User: How can a small protein grip a helical surface where greasy side chains lie among charged ones? The target is a bacterial HTH hxlR-type domain-containing protein, and the binder has 68 residues.

Target: MFDETCIFSVAARFLGDKWTMIVLVALLERTKRYNELQKQIPTISPKMLAQTLKSLEEWGFISREVYPEIPPRVEYSLTPFGRSLMPTLSVLFDWAIENESKLRKIK

Starting binder: RFEELAESFYDLYEETGSERFRSLYERARTSGDVSSILREFVREARKVGVDPEVAALVYLRAFREAQQ

Structure prediction before any mutation:
């Protein structure tokens, strides 16, 4: 039975938002501040970026660290759980690169 | 023009010995055809068993540098 409680439905919540994957990959390179993420993903609205980071933190994929500076410095990093998704994303990206012409026809 | 991408290919050449990655290094420095470069990368990376996190970084760098 497939409903909202099955593991596939739970997983789809994490993968159904394009910003989730984009932010995770942006953090794979290194720990980043909010403004760095915004610059790397200029098409995301500030509200959507904040919501995406909050969701990723609540799901345990990223951690948010506050450093006691003036003003406080806030940084985002992948957790071990967040990094565990990268092999799956890499398979998806490999497939997308191999099928680029077909995928670009999708509207 | 793809300096970070080219550095990734050279590092992979040094780690694996694959002449294909050395060729990709030279192409990344001189070509704007990132799609062709990435298709060749995917084939070689699969052949030699490149770490998926390293592959994901290659894709990130290619995407970022293509946007300029």

Expert: It has to cover nonpolar surface while giving nearby charges a partner or access to water. The starting binder, our first baseline, meets the site mainly with helices 3 and 4. All structures and binding outcomes here are computed, not measured.

User: What do the replacements E4G in helix 1 and Y59F in helix 4 do in the first round?

Expert: The design is predicted to bind far more weakly, with no reliable pose. Glycine removes a charge near target E29 but can loosen a helix. Phenylalanine keeps the ring that lay against target F93 and I97, but cannot hydrogen-bond to D94. Either could be responsible.

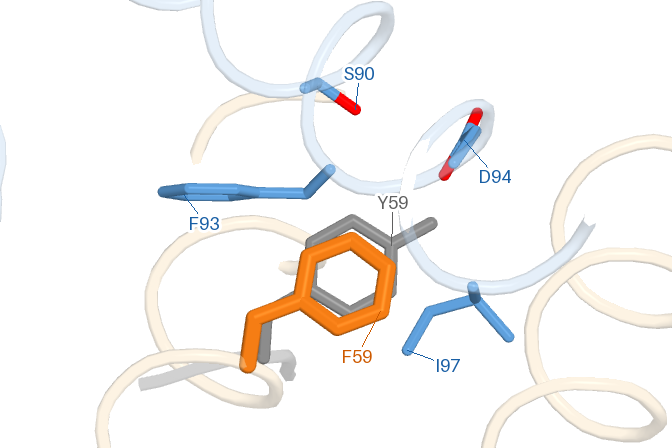
Y59F is shown with the old side chain gray, the new one orange, and target S90, F93, D94 and I97 blue. Here and below, any dashes link polar atoms that lie close in one sampled model; some don't hold up in repeat predictions, and the text doesn't count them.

User: What about V54T and F63W in helix 4?

Expert: The modelled interaction gets stronger, and both enter the baseline. F63 had no steady contact, whereas the larger tryptophan reaches target W19, I22 and I41. Binder A56 also picks up target V25. Position 54 makes no lasting contact either way, so tryptophan is the likelier contributor, though it is not tested alone.

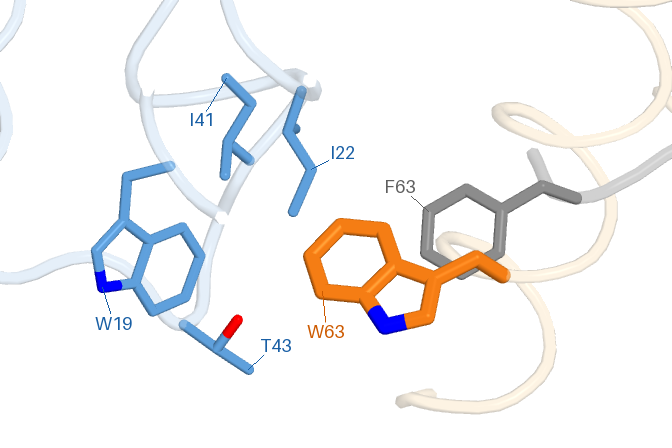
F63W is shown with target W19, I22, I41 and T43.

User: And E53Y with L57R, on the same helix?

Expert: Predicted binding is much weaker, and the binder's placement becomes uncertain. E53 formed a salt bridge with target R83, and L57 rested on target L28 and E29. Losing that bridge or putting a charge beside a leucine could each be costly.

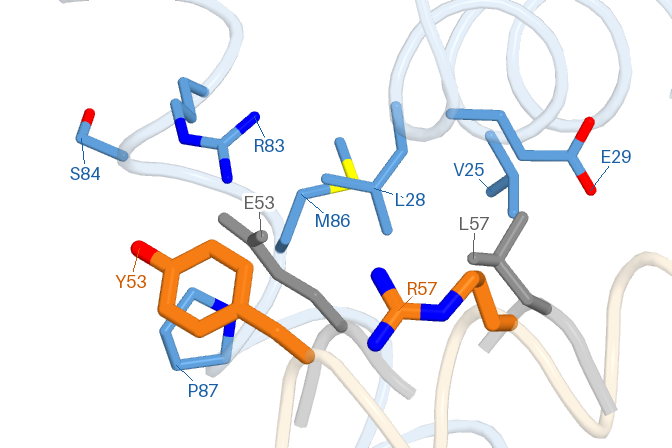
E53Y and L57R appear with target L28, E29, R83 and M86.

User: How do E53G and Y59L fare?

Expert: This variant is also predicted to bind far more weakly, and no dependable pose emerges. Glycine cannot pair with target R83, and leucine lacks the hydroxyl for target D94, so the loss of polar anchors is a plausible cause.

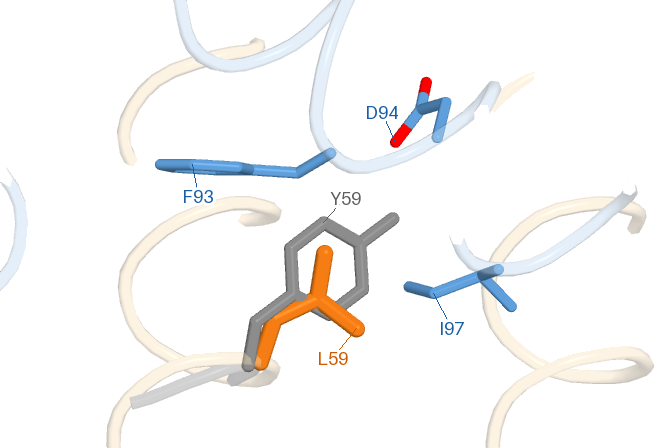
Y59L is laid onto the earlier pose beside target F93, D94 and I97.

User: What happens with S35N in helix 3 and P52L in helix 4?

Expert: The modelled interaction gets much weaker. S35 hydrogen-bonded to target E100, and P52 sat against target P87. Larger side chains may fit poorly, but without a trustworthy pose the cause stays open.

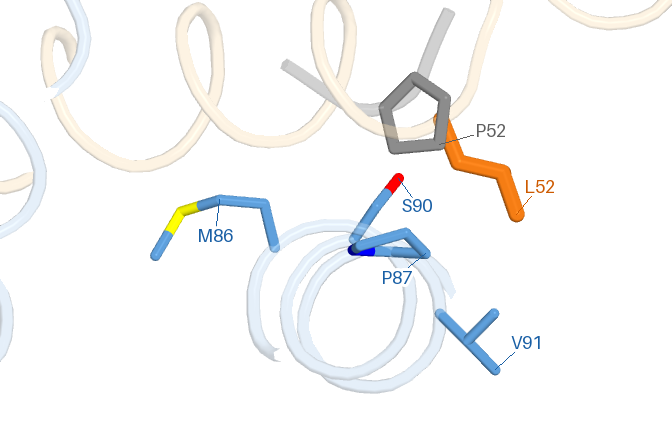
P52L is shown with target M86, P87, S90 and V91.

User: And L60F with R61Y, in helix 4?

Expert: The design is predicted to bind more tightly and becomes the baseline. F60 keeps leucine's contacts with target V25 and A26 and extends to Q40. Y61 trades a salt bridge with target E29 for a hydrogen bond and packing, while binder Q67 gains a hydrogen bond to target T43. The rings may cover this partly polar surface more fully.

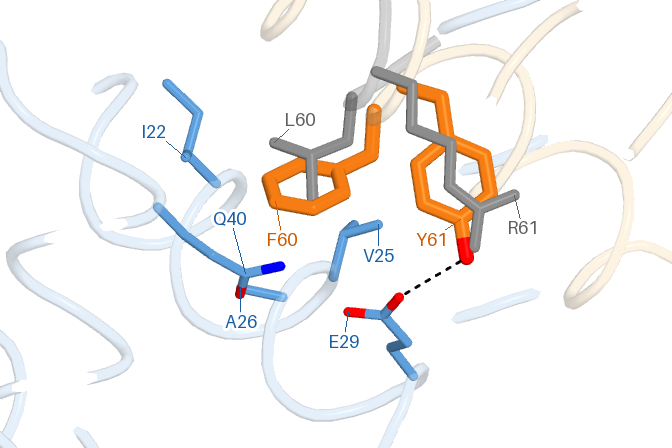
L60F and R61Y appear with target V25, A26, E29 and Q40.

User: What comes of Y59F with F60L?

Expert: Modelled binding is far weaker, with no settled pose. The pair removes the hydroxyl that bonded to target D94 and the ring that reached Q40. Both rounds containing Y59F lose the pose, which suggests the hydroxyl matters.

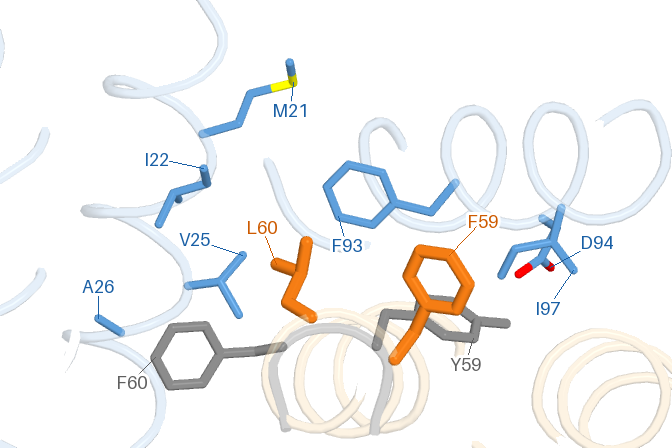
F60L and Y59F are laid onto the earlier pose near target V25, A26, F93 and D94.

User: How about E53R and Q67S, at opposite ends of helix 4?

Expert: The binder is predicted to bind much more weakly. R53 still lies against target L28 and M86, but puts a positive charge where glutamate paired with R83. S67 loses the hydrogen bond to target T43. Packing alone seems insufficient at position 53, though both losses may count.

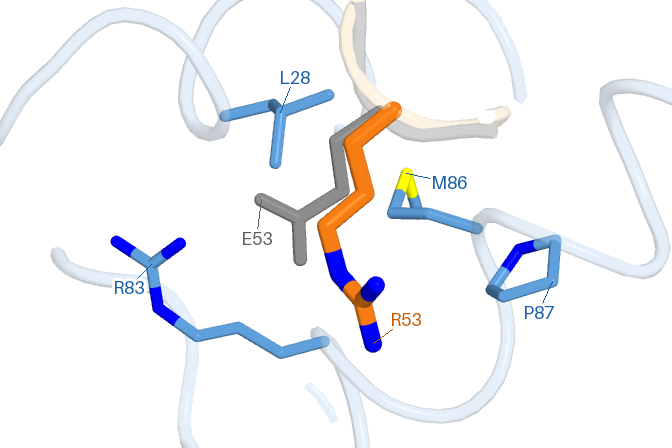
E53R is shown with target L28, R83, M86 and P87.

User: And P52D with Y61R?

Expert: The modelled interaction weakens. D52 keeps target P87 and adds a hydrogen bond to S90, while R61 restores the salt bridge to target E29. However, binder A56, F60 and Q67 lose target V25, Q40 and T43 respectively, which may outweigh the new polar pairs.

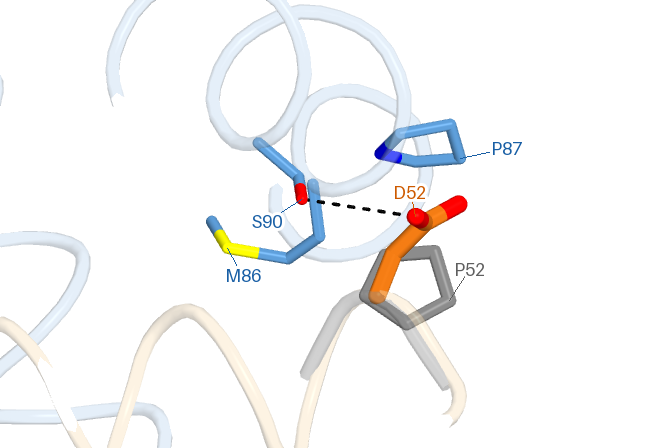
P52D appears with target M86, P87 and S90.

User: What do F60L and W63Y do together?

Expert: They weaken predicted binding. L60 holds target V25 but exchanges A26 and Q40 for E29. Y63 leaves the target's W19, I22 and I41 patch and only grazes I97, E100 and R104, so less nonpolar surface is probably buried.

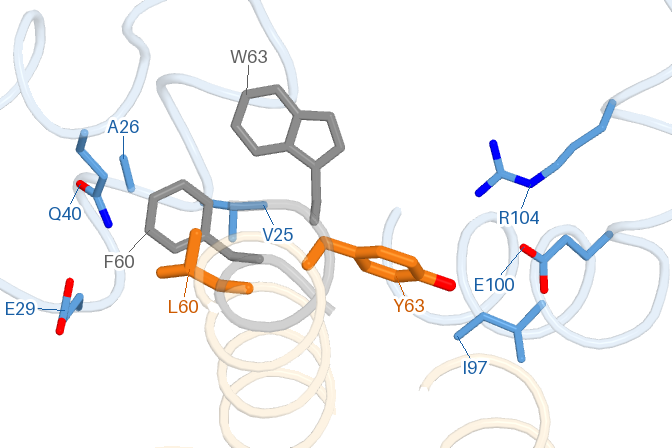
F60L and W63Y are shown with target V25, E29, I97, E100 and R104.

User: What about V42A in helix 3 with F60Y?

Expert: Predicted binding is essentially unchanged, and the baseline stays. Valine touched target D94, I97 and E98, whereas alanine just brushes I97. Y60 keeps target V25 and A26 and hydrogen-bonds to Q40. Both may be tolerated, or a gain may cancel a loss.

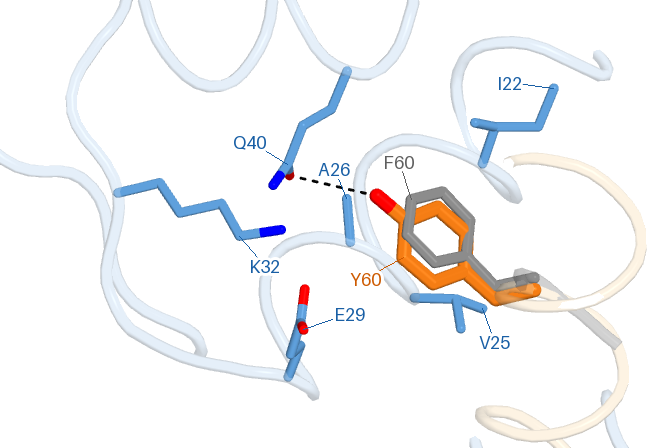
F60Y appears with target V25, A26 and Q40.

User: And S35L with P52Y?

Expert: This design is predicted to bind more weakly. L35 touches target E100 but cannot make serine's hydrogen bond. Y52 spreads from target P87 to S90, while binder A56 and F60 lose target V25 and Q40, hinting that helix 4 sits differently.

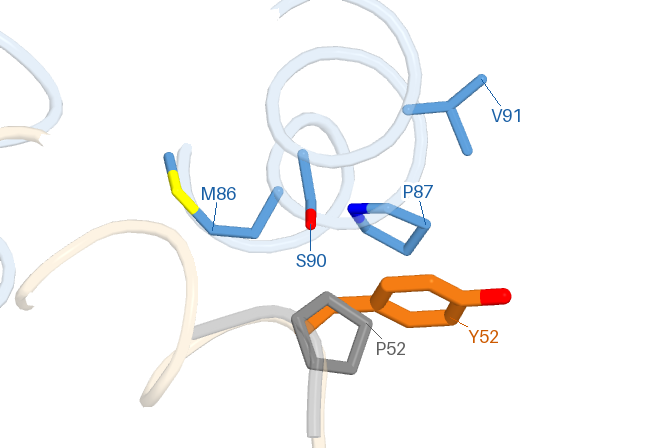
P52Y is shown with target M86, P87, S90 and V91.

User: How do E15R in helix 1 and R64E in helix 4 fare?

Expert: The modelled interaction gets weaker. Position 15 has no stable contact before or after. E64 hydrogen-bonds to target Q40, where arginine packed, and binder A56 loses target V25. These small differences do not clearly explain the result.

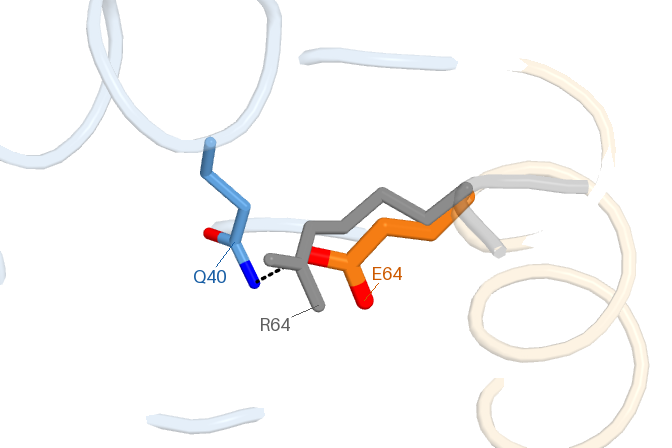
R64E appears beside target Q40.

User: What follows from R46A in helix 3 and Y61L?

Expert: Binding is predicted to be far weaker, and the pose changes. A46 gives up the salt bridge to target E98. L61 has no hydroxyl for target E29 and ends up against F93. The two polar links may help set the binder's orientation.

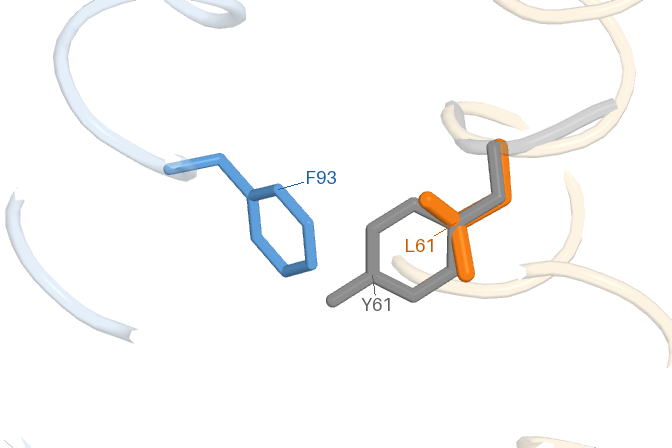
Y61L is shown by target F93, with the old binder laid onto the new pose.

User: And L38F in helix 3 with E53V?

Expert: The modelled interaction becomes much weaker, leaving no credible pose. Phenylalanine may crowd target I97, where L38 rested, and valine cannot pair with target R83. Each replacement of binder E53 has accompanied a large predicted loss, though always with another change.

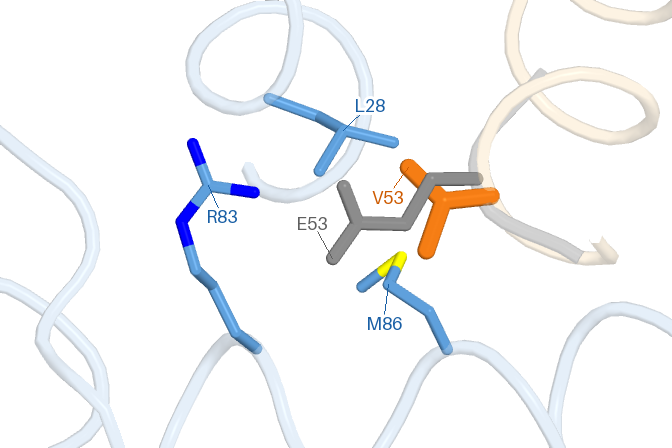
E53V is laid onto the earlier pose near target L28, R83 and M86.

User: What about V42K with W63A?

Expert: The variant is predicted to bind far more weakly. K42 gains a salt bridge to target E98 but leaves I97, and binder R39 loses its bridge to target E100. A63 no longer reaches target W19, I22 or I41. The new charge pair apparently cannot repay these losses.

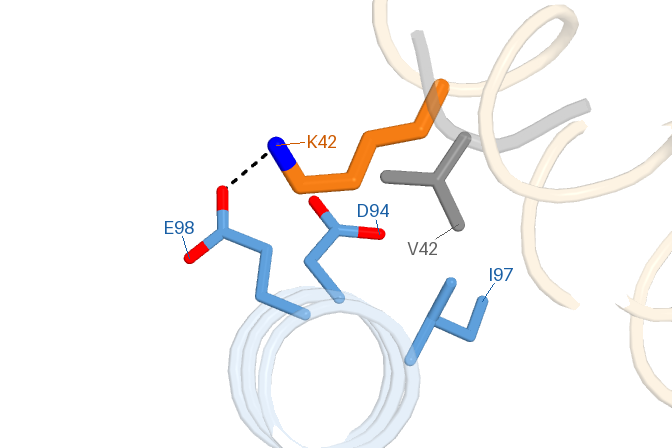
V42K appears with target D94, I97 and E98.

User: And L57Y with Y61D?

Expert: Predicted binding weakens. Y57 shifts from target L28 to V25 and A26 and hydrogen-bonds to E29. D61 loses tyrosine's hold on target E29, plausibly because it is shorter and shares that residue's negative charge.

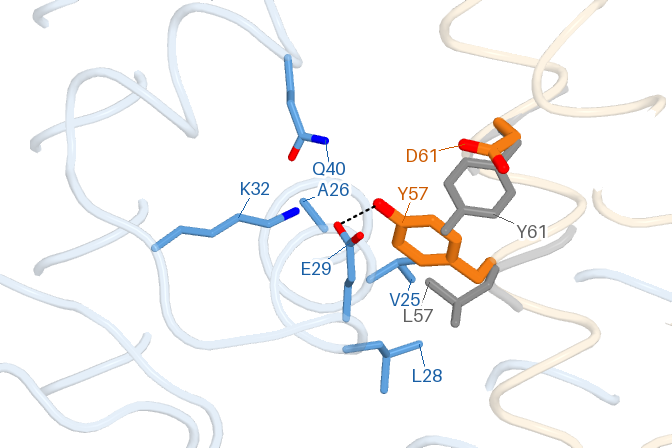
L57Y and Y61D are shown with target V25, A26, L28 and E29.

User: What do E4L in helix 1 and A56L in helix 4 do?

Expert: The design is predicted to bind far more tightly and becomes the baseline. A56 touched only target V25, while leucine also reaches L28, M86, L89, S90 and F93, apparently filling a mostly nonpolar hollow. L4 makes no steady contact but removes a negative charge near target E29, so both may help. The gain comes despite binder F60 and Q67 losing target Q40 and T43.

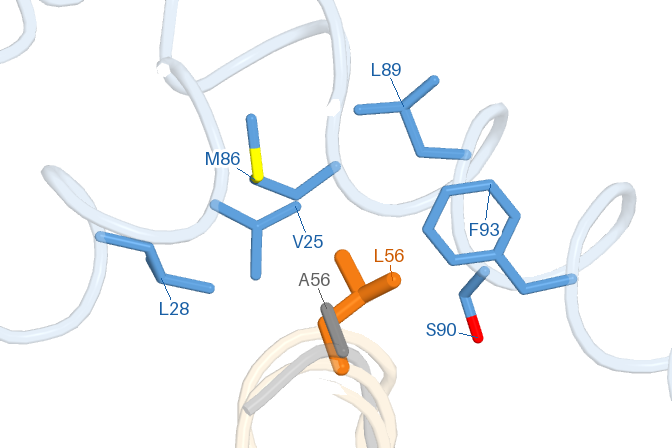
A56L appears among target V25, L28, M86, L89, S90 and F93.

User: How about R39W and V42K in helix 3?

Expert: The modelled interaction gets far weaker. R39 lay on target I97 and paired with E100, whereas tryptophan only skims I97 and E98. K42 keeps valine's contacts and bridges to target E98, but binder R46 loses its own bridge there, so lysine may merely displace an existing partner.

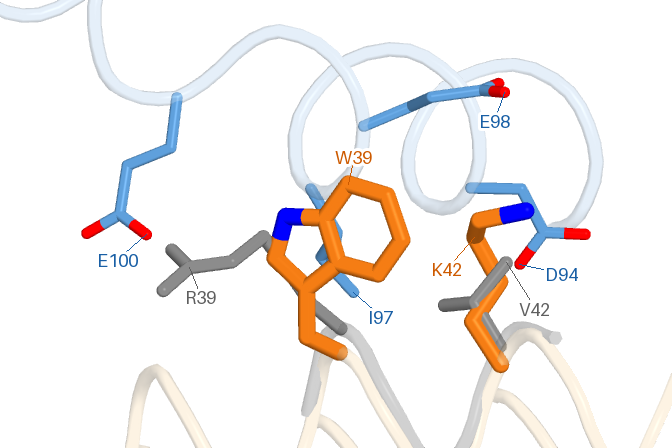
V42K and R39W are shown with target D94, I97, E98 and E100.

User: Which design comes out best overall?

Expert: The one carrying E4L, V54T, A56L, L60F, R61Y and F63W. It has a confidently modelled interface and is predicted to bind far more tightly than the start.

Final binder: RFELLAESFYDLYEETGSERFRSLYERARTSGDVSSILREFVREARKVGVDPETALLVYFYAWREAQQ

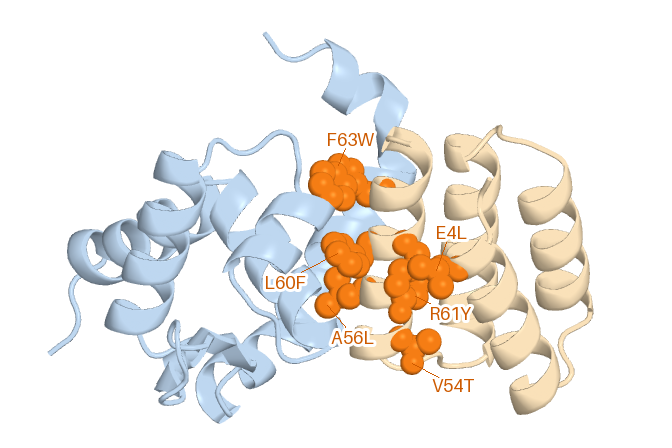
The final complex shows the target in pale blue and the binder in pale orange, with side chains that differ from the start as orange spheres.

User: So what does this target want from a binder?

Expert: Since replacements come in pairs, single-position preferences are inferences. The predictions favor a nonpolar core on helix 4: leucine at 56 between target V25, L89 and F93, leucine at 57 on target L28, an aromatic ring at 60 over target V25 and A26, and tryptophan at 63 against target I22 and I41.

Around it they favor matched polar partners: glutamate at 53 for target R83, and tyrosines at 59 and 61 for target D94 and E29. On helix 3, binder S35 and R39 meet target E100, and binder R46 meets target E98. Binder L38 and V42 cover target I97, though alanine at 42 may suffice, and binder P52 rests on target P87.

They disfavor stripping those polar anchors, shrinking binder W63, placing lysine at 42, or putting an acid near target E29. An added hydrogen bond or salt bridge is not expected to help when it costs established packing.